Target, a bacterial acyl carrier protein: MTPEAIRAAVLSILGGIAPEVDLAAIRPDADLRDALDIDSMDFLRFVVRLDERLGVSVPEKDYARVRTLASCIAYLSERGASERGPPRPG

Starting binder, an antibody Fv: VH: EVQLLESGGGLVQPGGSLRLSCAASGFTSSALLSSWVRQAPGKGLEWVSSIFVNGGLTYYADSVKGRFTISRDNSKNTLYLQMNSLRAEDTAVYYCARYEYDRYTGKYTFEVWGQGTTVTVSS VL: QAVLTQPASLSASPGASASLTCTLRSGFIVRRFSIYWYQQKPGSPPQYLLRYSSDSNKQQGSGVPSRFSGSKDASANAGILLISGLQSEDEADYYCMIVDKYQQVFGGGTKLTVL

Folding the sequences together gives this model.
């Protein structure tokens, strides 16, 4: 995927987690937890959604690399992110 | 419905060991994390340990660190708690809890608790 | 000092409302945490009621009546469980919980009596 497509997918995921936040106003270097007012459970939900939507499993050692919008896009691009369909039921 | 069933509780002497199991059935969603939470007689809820779906990250309360080990067998949909070096203060009802979410919407749908299994540590 | 403080008990009349508070210790900011709520009746396991982070980031537990709702009071640094239209079966212990650095932290619980 292109970085622009990855950015769009990441913002779509974040919009599902914190829909009240103006996603266009998120600075690329801002800590996503602080920008979205989310807790560690919501952050884990974000990491799980990255795997489901983009096929990239983020291990704990790499959580710091996906804590900002800019670093997350770079990380996902480096790992060969690709758009996936919704998960199958059951 | 997702249902959780704990087993493996019992009476054990101080210093002994027990292995608790929590079998999950009927699930149509993904767990974000699974936890053990205990309740001593007449007391409130105390978190013991959690294991996260991503990477199998584990966390422990200080009171059990080094003595208890949480694990999962994803093929059996079963959560375990290995309890070693048991002490009288570990006496409690042990609940497993599972935080579920709907993979279609990306929303949490519910958190499910089991019925509990009783551990008694006494001479 | 406890991370989460709940009053030990609260009484309210049938049909009235009860507002149960879960106050975070200084150094924790309620805006940054989802507040999870649980009901426990004697002899039974806890049951998940709801989670509240914001009006747009909340979730009702399965089968939990809409008369149970969550909110936050930022000035008091507290999560709030509101139970409206109280019924006798609402008499129970209520626990709040937050997840801090991937560790669950429970409040001490509030015993709600419906008189």
């Amino acid at each position: 995927m292109t970085p622009e497509a990855i950015r769009a997918a990441v913002l779509s995921i974040l919009g599902g987690i914190a829909p009240e936040v103006d996603l266009a106003a998120i600075r690329p270097d801002a800590d996503l937890r602080d920008a979205l007012d989310i807790d560690s459970m919501d952050f884990l939900r974000f990491v799980v959604r990255l795997d489901e939507r983009l096929g990239v499993s983020v291990p704990e050692k790499d959580y710091a690399r996906v804590r900002t919008l800019a670093s997350c896009i770079a990380y996902l691009s480096e790992r060969g992110a690709s758009e996936r369909g919704p998960p199958r039921p059951g | 419905e997702v249902q959780l069933l704990e087993s493996g509780g019992g009476l054990v002497q101080p210093g002994g060991s027990l292995r608790l199991s929590c079998a999950a059935s009927g699930f149509t969603s993904s767990a974000l994390l699974s936890s053990w939470v205990r309740q001593a007689p007449g007391k409130g809820l105390e978190w013991v340990s959690s294991i996260f779906v991503n990477g199998g990250l584990t966390y422990y309360a200080d009171s059990v660190k080094g003595r208890f080990t949480i694990s999962r067998d994803n093929s059996k949909n079963t959560l375990y708690l290995q309890m070693n070096s048991l002490r009288a203060e570990d006496t409690a009802v042990y609940y497993c809890a599972r935080y579920e979410y709907d993979r279609y919407t990306g929303k949490y749908t519910f958190e499910v608790w089991g019925q509990g299994t009783t551990v008694t540590v006494s001479s | 000092q406890a991370v989460l403080t709940q009053p030990a008990s609260l009484s309210a009349s049938p049909g009235a409302s009860a507002s149960l508070t879960c106050t975070l210790r200084s150094g924790f900011i309620v805006r940054r945490f989802s507040i999870y709520w649980y009901q426990q009746k004697p002899g039974s396991p806890p049951q998940y009621l709801l989670r509240y982070s914001s009006d747009s980031n909340k979730q009702q537990g399965s089968g939990v009546p809409s008369r149970f709702s969550g909110s936050k009071d930022a000035s008091a640094n507290a999560g709030i469980l509101l139970i409206s239209g109280l019924q006798s079966e609402d008499e129970a212990d209520y626990y709040c919980m937050i997840v801090d650095k991937y560790q669950q932290v429970f409040g001490g619980g509030t015993k709600l009596t419906v008189l």

The site has a largely hydrophobic helical face (M41, L44, V48), bordered by R45, R49 and E52. Beside it lies an acidic region formed by E20, D34, D37, D39 and D42, while E60 and Y63 mark another edge. Binder residues carry HC or LC for heavy or light chain, and residues without a prefix are the target's. Numbering is sequential along each chain. All structures and binding changes here are computed predictions, not laboratory observations.

Q: In CDR-L1, LC R31 rests against D37 and forms a salt bridge with it. What does LC R31G do to the starting design?

A: Predicted binding is weaker. Glycine hardly reaches D37, and the backbone hydrogen bond from LC S34 to D39 also goes. Removing a positive charge beside the acidic loop is the likely cost. The start remains the running best.

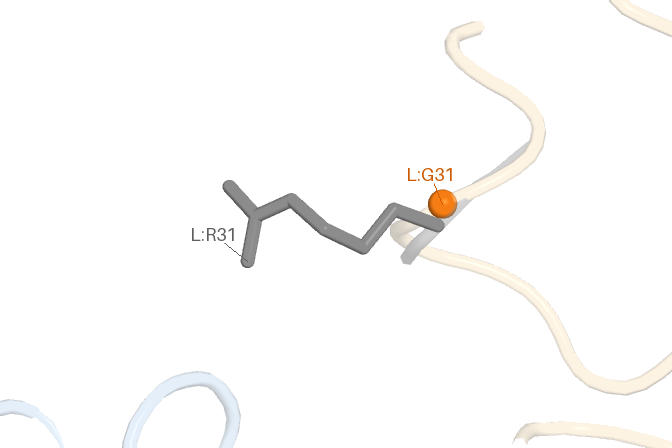
LC R31G, with the old binder overlaid on the new pose and no target residue near enough to draw; close-ups show old side chains gray, new ones orange and target residues blue. In every panel, a dashed line is a polar contact in that particular model; the discussion ignores those that don't recur across predictions.

Q: HC F52 in CDR-H2 touches L44, while HC Y108 in CDR-H3 lies against R45 and hydrogen-bonds to the M41 backbone. How does HC F52L + HC Y108L + LC R31G fare?

A: The combination is computed to be favorable and becomes the running best. The leucines keep the L44 and R45 contacts. The M41 hydrogen bond and D37 salt bridge go, but the HC G106 backbone now bonds to R45. Since LC R31G was unfavorable alone, one or both heavy-chain edits probably supply the gain. All three carry forward.

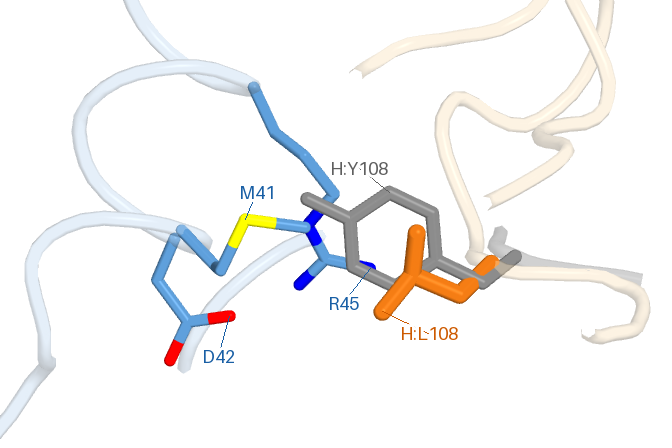
HC Y108L with target M41, D42 and R45.

Q: LC S53 in CDR-L2 has no lasting contact with the target. What follows from LC S53K?

A: Predicted binding is stronger, and the edit joins the running best. Lysine forms a salt bridge with E20 and a hydrogen bond to the D37 backbone. Nearby, LC R32, LC F33 and LC N57 gain packing contacts and LC R51 no longer sits near the like-charged R45, though LC S56 loses a bond to E20. A longer hydrogen-bond donor probably helps by reaching the acidic loop.

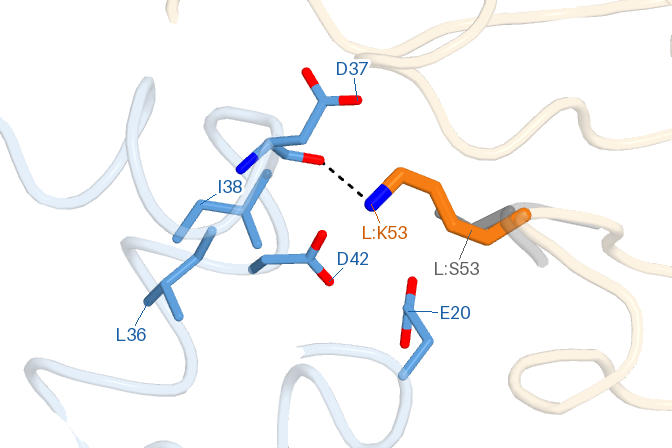
LC S53K with target E20, D37 and their neighbors.

Q: HC Y104 in CDR-H3 touches P86, and the backbone of LC S34 in CDR-L1 bonds to D39. LC Y102 in CDR-L3 lies against S40 and Y63, with a backbone bond to S40. What about HC Y104I + LC S34K + LC Y102N?

A: This mutant is far less likely to bind, by the model, and is dropped. Isoleucine only grazes P89, and asparagine trades the tyrosine's contacts for a hydrogen bond to R33. Lysine pairs with D42 but sits close to R45, while HC L32 loses M41 and R45. Repulsion and lost packing may both contribute, but this mutant cannot separate them.

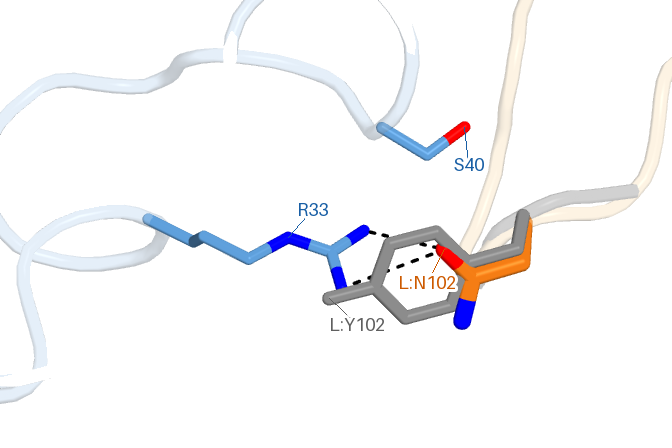
LC Y102N with target R33 and S40, the old binder overlaid on the new pose.

Q: HC L32 in CDR-H1 sits among M41, L44, R45 and V48. How does HC L32V compare with the running best?

A: It is expected to hurt and is not kept. Valine retains only L44, and LC R51 is again near R45. The side chain is still hydrophobic, but seems too short to span this part of the helix.

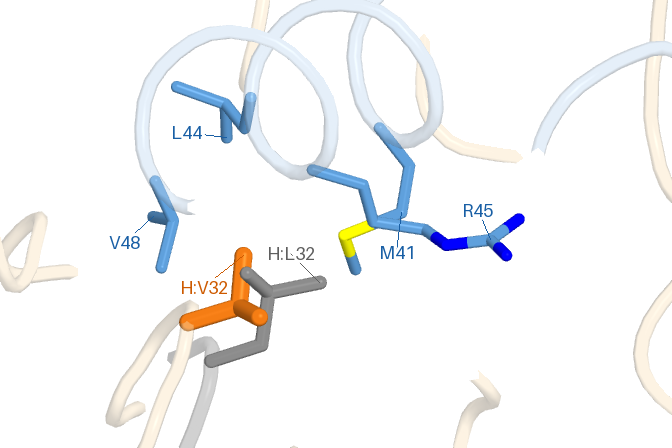
HC L32V with target M41, L44, R45 and V48.

Q: HC T105 in CDR-H3 just brushes R49. What is the effect of HC T105Q?

A: Predicted binding is about the same, so threonine stays. Glutamine finds no stable partner, suggesting that this side chain contributes little to the interface.

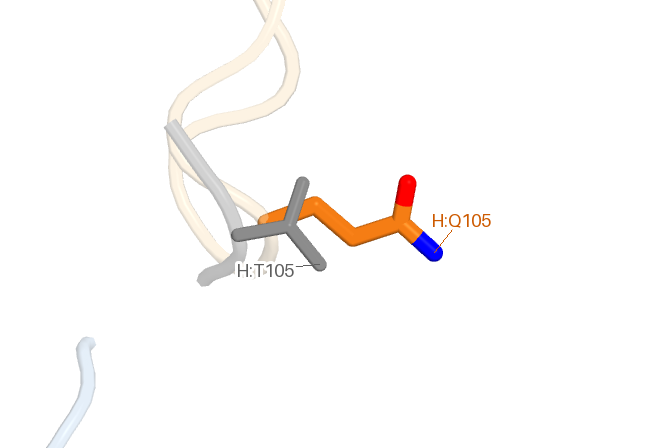
HC T105Q, with no target residue near enough to draw.

Q: LC S34 meets D39 through a backbone hydrogen bond. What happens with LC S34Y?

A: The edit is computed to be strongly unfavorable and is discarded. Tyrosine contacts I38, D39 and D42 and hydrogen-bonds to D42. However, the D39 bond is gone, as are those from LC N57 to I17 and HC N54 to Y63. The bulky ring probably makes its own contacts at the price of unseating others.

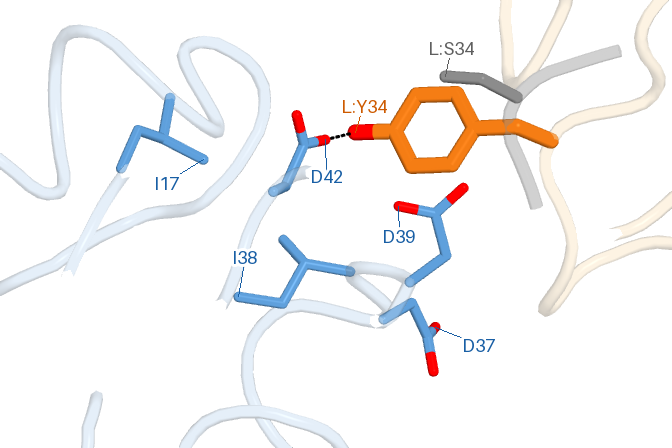
LC S34Y with target I17, D37, I38, D39 and D42.

Q: HC L32N puts asparagine where leucine contacts M41, L44, R45 and V48. How does this mutant rank?

A: Predicted binding is much weaker, and leucine stays. Asparagine makes no persistent contact, and HC Y101 loses V48, although HC A31 now touches E52. Asparagine is close to leucine in size, so its polarity is the likely problem. Together with valine, it suggests that this position needs both reach and hydrophobicity.

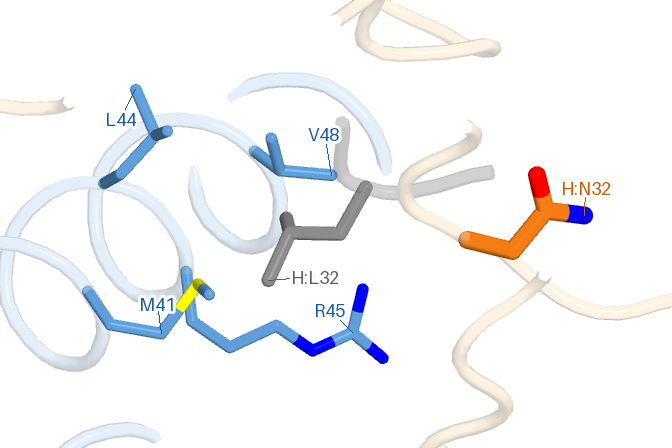
HC L32N with target M41, L44, R45 and V48.

Q: HC Y104 leans on P86 in the target's C-terminal tail. What does HC Y104F do?

A: It is computed to be roughly neutral and is not adopted. Phenylalanine only skims R49 and P87. Neither the hydroxyl nor the P86 contact appears to matter much.

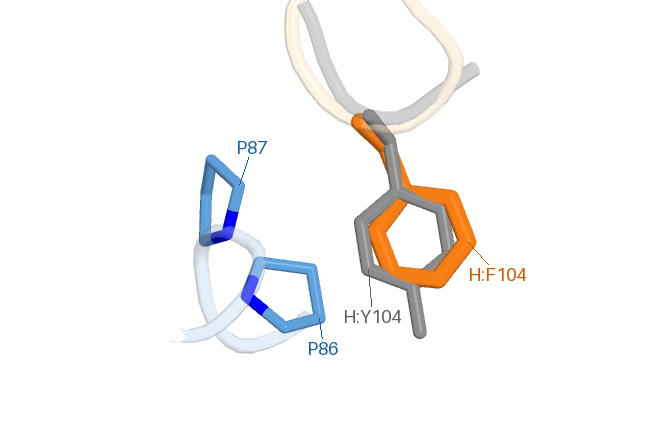
HC Y104F with target P86 and P87.

Q: HC Y104I replaces that same ring on P86 with a branched aliphatic side chain. What is the result?

A: Predicted binding hardly changes, and the running best stands. Isoleucine makes glancing contact with R49 and P87, so a ring seems unnecessary. This points to the light-chain edits as the likelier trouble in HC Y104I + LC S34K + LC Y102N.

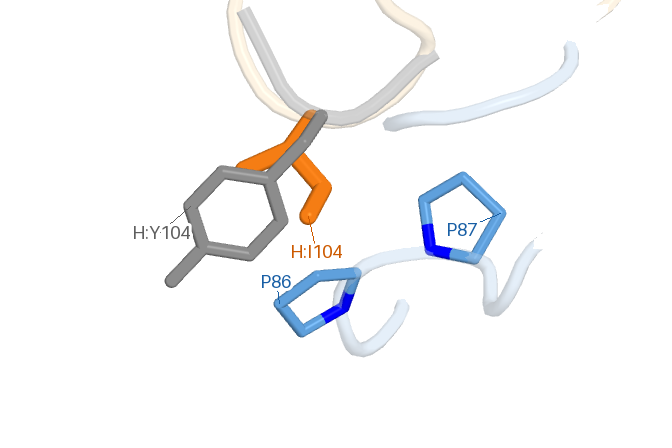
HC Y104I with target P86 and P87.

Q: HC Y59 in CDR-H2 hydrogen-bonds to E60. How does HC Y59H fare?

A: The mutant is about as likely to bind, by the model, and tyrosine is retained. Histidine loses the bond and gains no lasting contact. That bond may be worth little because water can satisfy a glutamate at the edge of a site.

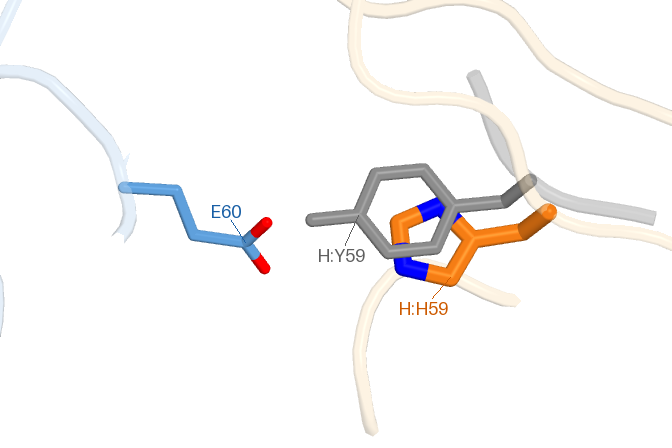
HC Y59H with target E60.

Q: HC Y101 in CDR-H3 lies against V48 and E52 and hydrogen-bonds to E52. What comes of HC Y101W?

A: The edit is computed to be unfavorable and is left behind. Tryptophan touches V48, R49 and E52 but lacks the hydrogen bond. The bond from HC N54 to Y63 and the backbone pairing of LC R32 with D39 also go. Tyrosine's smaller ring and hydroxyl probably suit this boundary between hydrophobic and charged surface better.

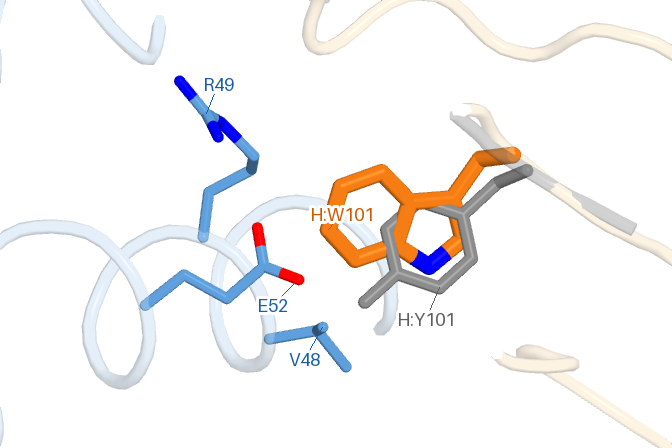
HC Y101W with target V48, R49 and E52.

Q: LC K53 has a salt bridge to E20 and a hydrogen bond to the D37 backbone. What does LC K53H change?

A: It is expected to make little difference, so lysine remains. Histidine gives up the salt bridge but keeps the backbone bond. Reaching the D37 backbone may therefore matter more here than carrying a full positive charge.

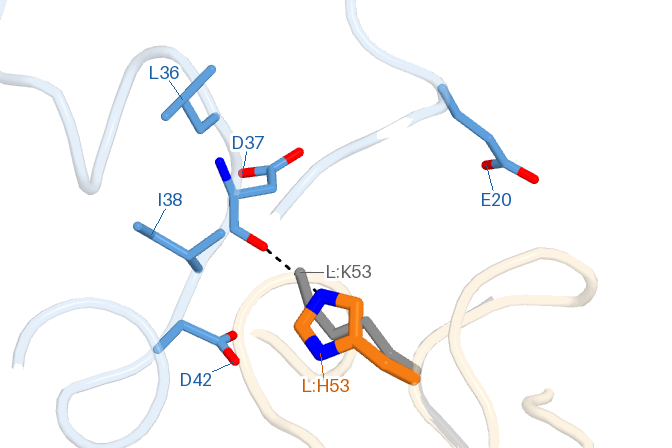
LC K53H with target E20, D37 and their neighbors.

Q: LC I29 in CDR-L1 makes no sustained contact with the target. How does LC I29R compare?

A: It is expected to help, and this mutant becomes the running best. Arginine forms a salt bridge with D37, and LC R32 gains a hydrogen bond to the I38 backbone. The likely benefit is that D37 regains a charged partner, which LC R31G had removed.

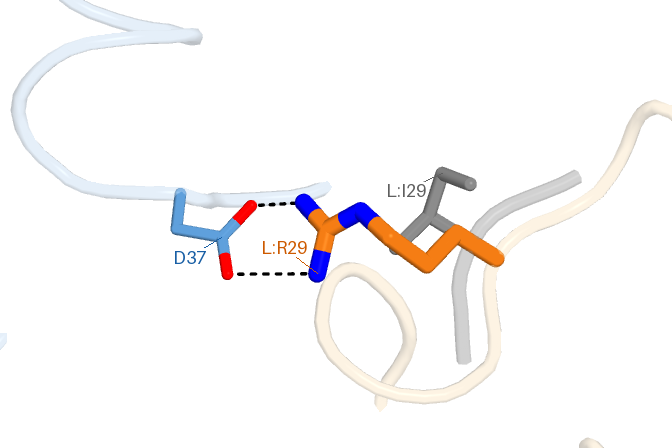
LC I29R with target D37.

Q: LC N57 in CDR-L2 touches P19 and bonds to E20 and the I17 backbone. In CDR-L3, the backbones of LC K101 and LC Y102 bond to S40, and the tyrosine contacts S40, L44 and Y63. What about LC N57K + LC K101L + LC Y102S?

A: Predicted binding is far weaker, and none of the edits is kept. Lysine pairs with E20 and touches D37, leucine keeps the S40 bond and meets Y63, and serine bonds to E60. The binder shifts on the target, and although other heavy-chain contacts form, HC L32 loses L44 and HC Y101 loses V48. The disturbed fit is a plausible cause, but no single edit can be blamed.

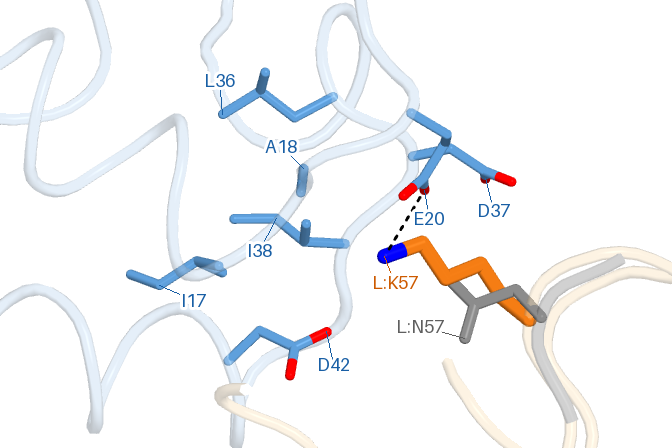
LC N57K with target residues including I17, E20 and D37, the old binder overlaid on the new pose.

The best design overall carries HC F52L + HC Y108L + LC I29R + LC R31G + LC S53K. Its predicted binding is far stronger than the start's, and its interface is modelled with confidence.

Its sequence: VH: EVQLLESGGGLVQPGGSLRLSCAASGFTSSALLSSWVRQAPGKGLEWVSSILVNGGLTYYADSVKGRFTISRDNSKNTLYLQMNSLRAEDTAVYYCARYEYDRYTGKLTFEVWGQGTTVTVSS VL: QAVLTQPASLSASPGASASLTCTLRSGFRVGRFSIYWYQQKPGSPPQYLLRYKSDSNKQQGSGVPSRFSGSKDASANAGILLISGLQSEDEADYYCMIVDKYQQVFGGGTKLTVL

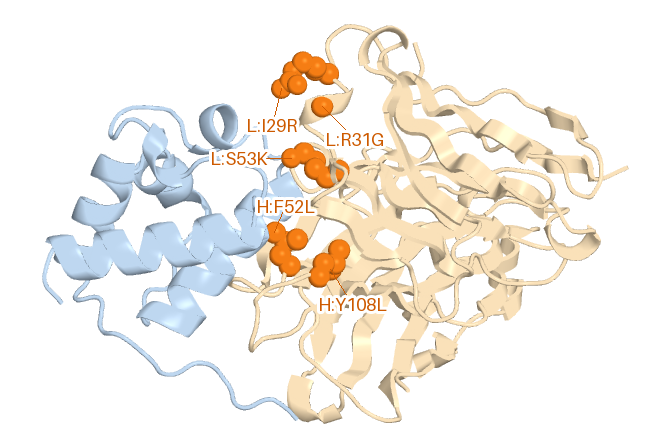
The whole final complex, with the target pale blue, the binder pale orange and side chains that differ from the start as orange spheres.

On the helical face, the predictions favor hydrophobic side chains of fitting size: leucine at HC 32 across M41, L44 and V48, and tyrosine at HC 101 to cover V48 while bonding to E52. Leucines at HC 52 and HC 108 are supported only as a pair. In the acidic region, they favor a positive partner for D37, such as LC R29, and a donor at LC 53, lysine or histidine, that reaches the D37 backbone. A small residue at LC 34 appears to preserve the backbone bond to D39.

HC 59, HC 104 and HC 105 tolerate the edits tried. The predictions argue against a shorter or polar residue at HC 32, tryptophan at HC 101 and bulk at LC 34. Keeping LC N57 and LC Y102 also looks prudent, though that evidence comes only from combined edits.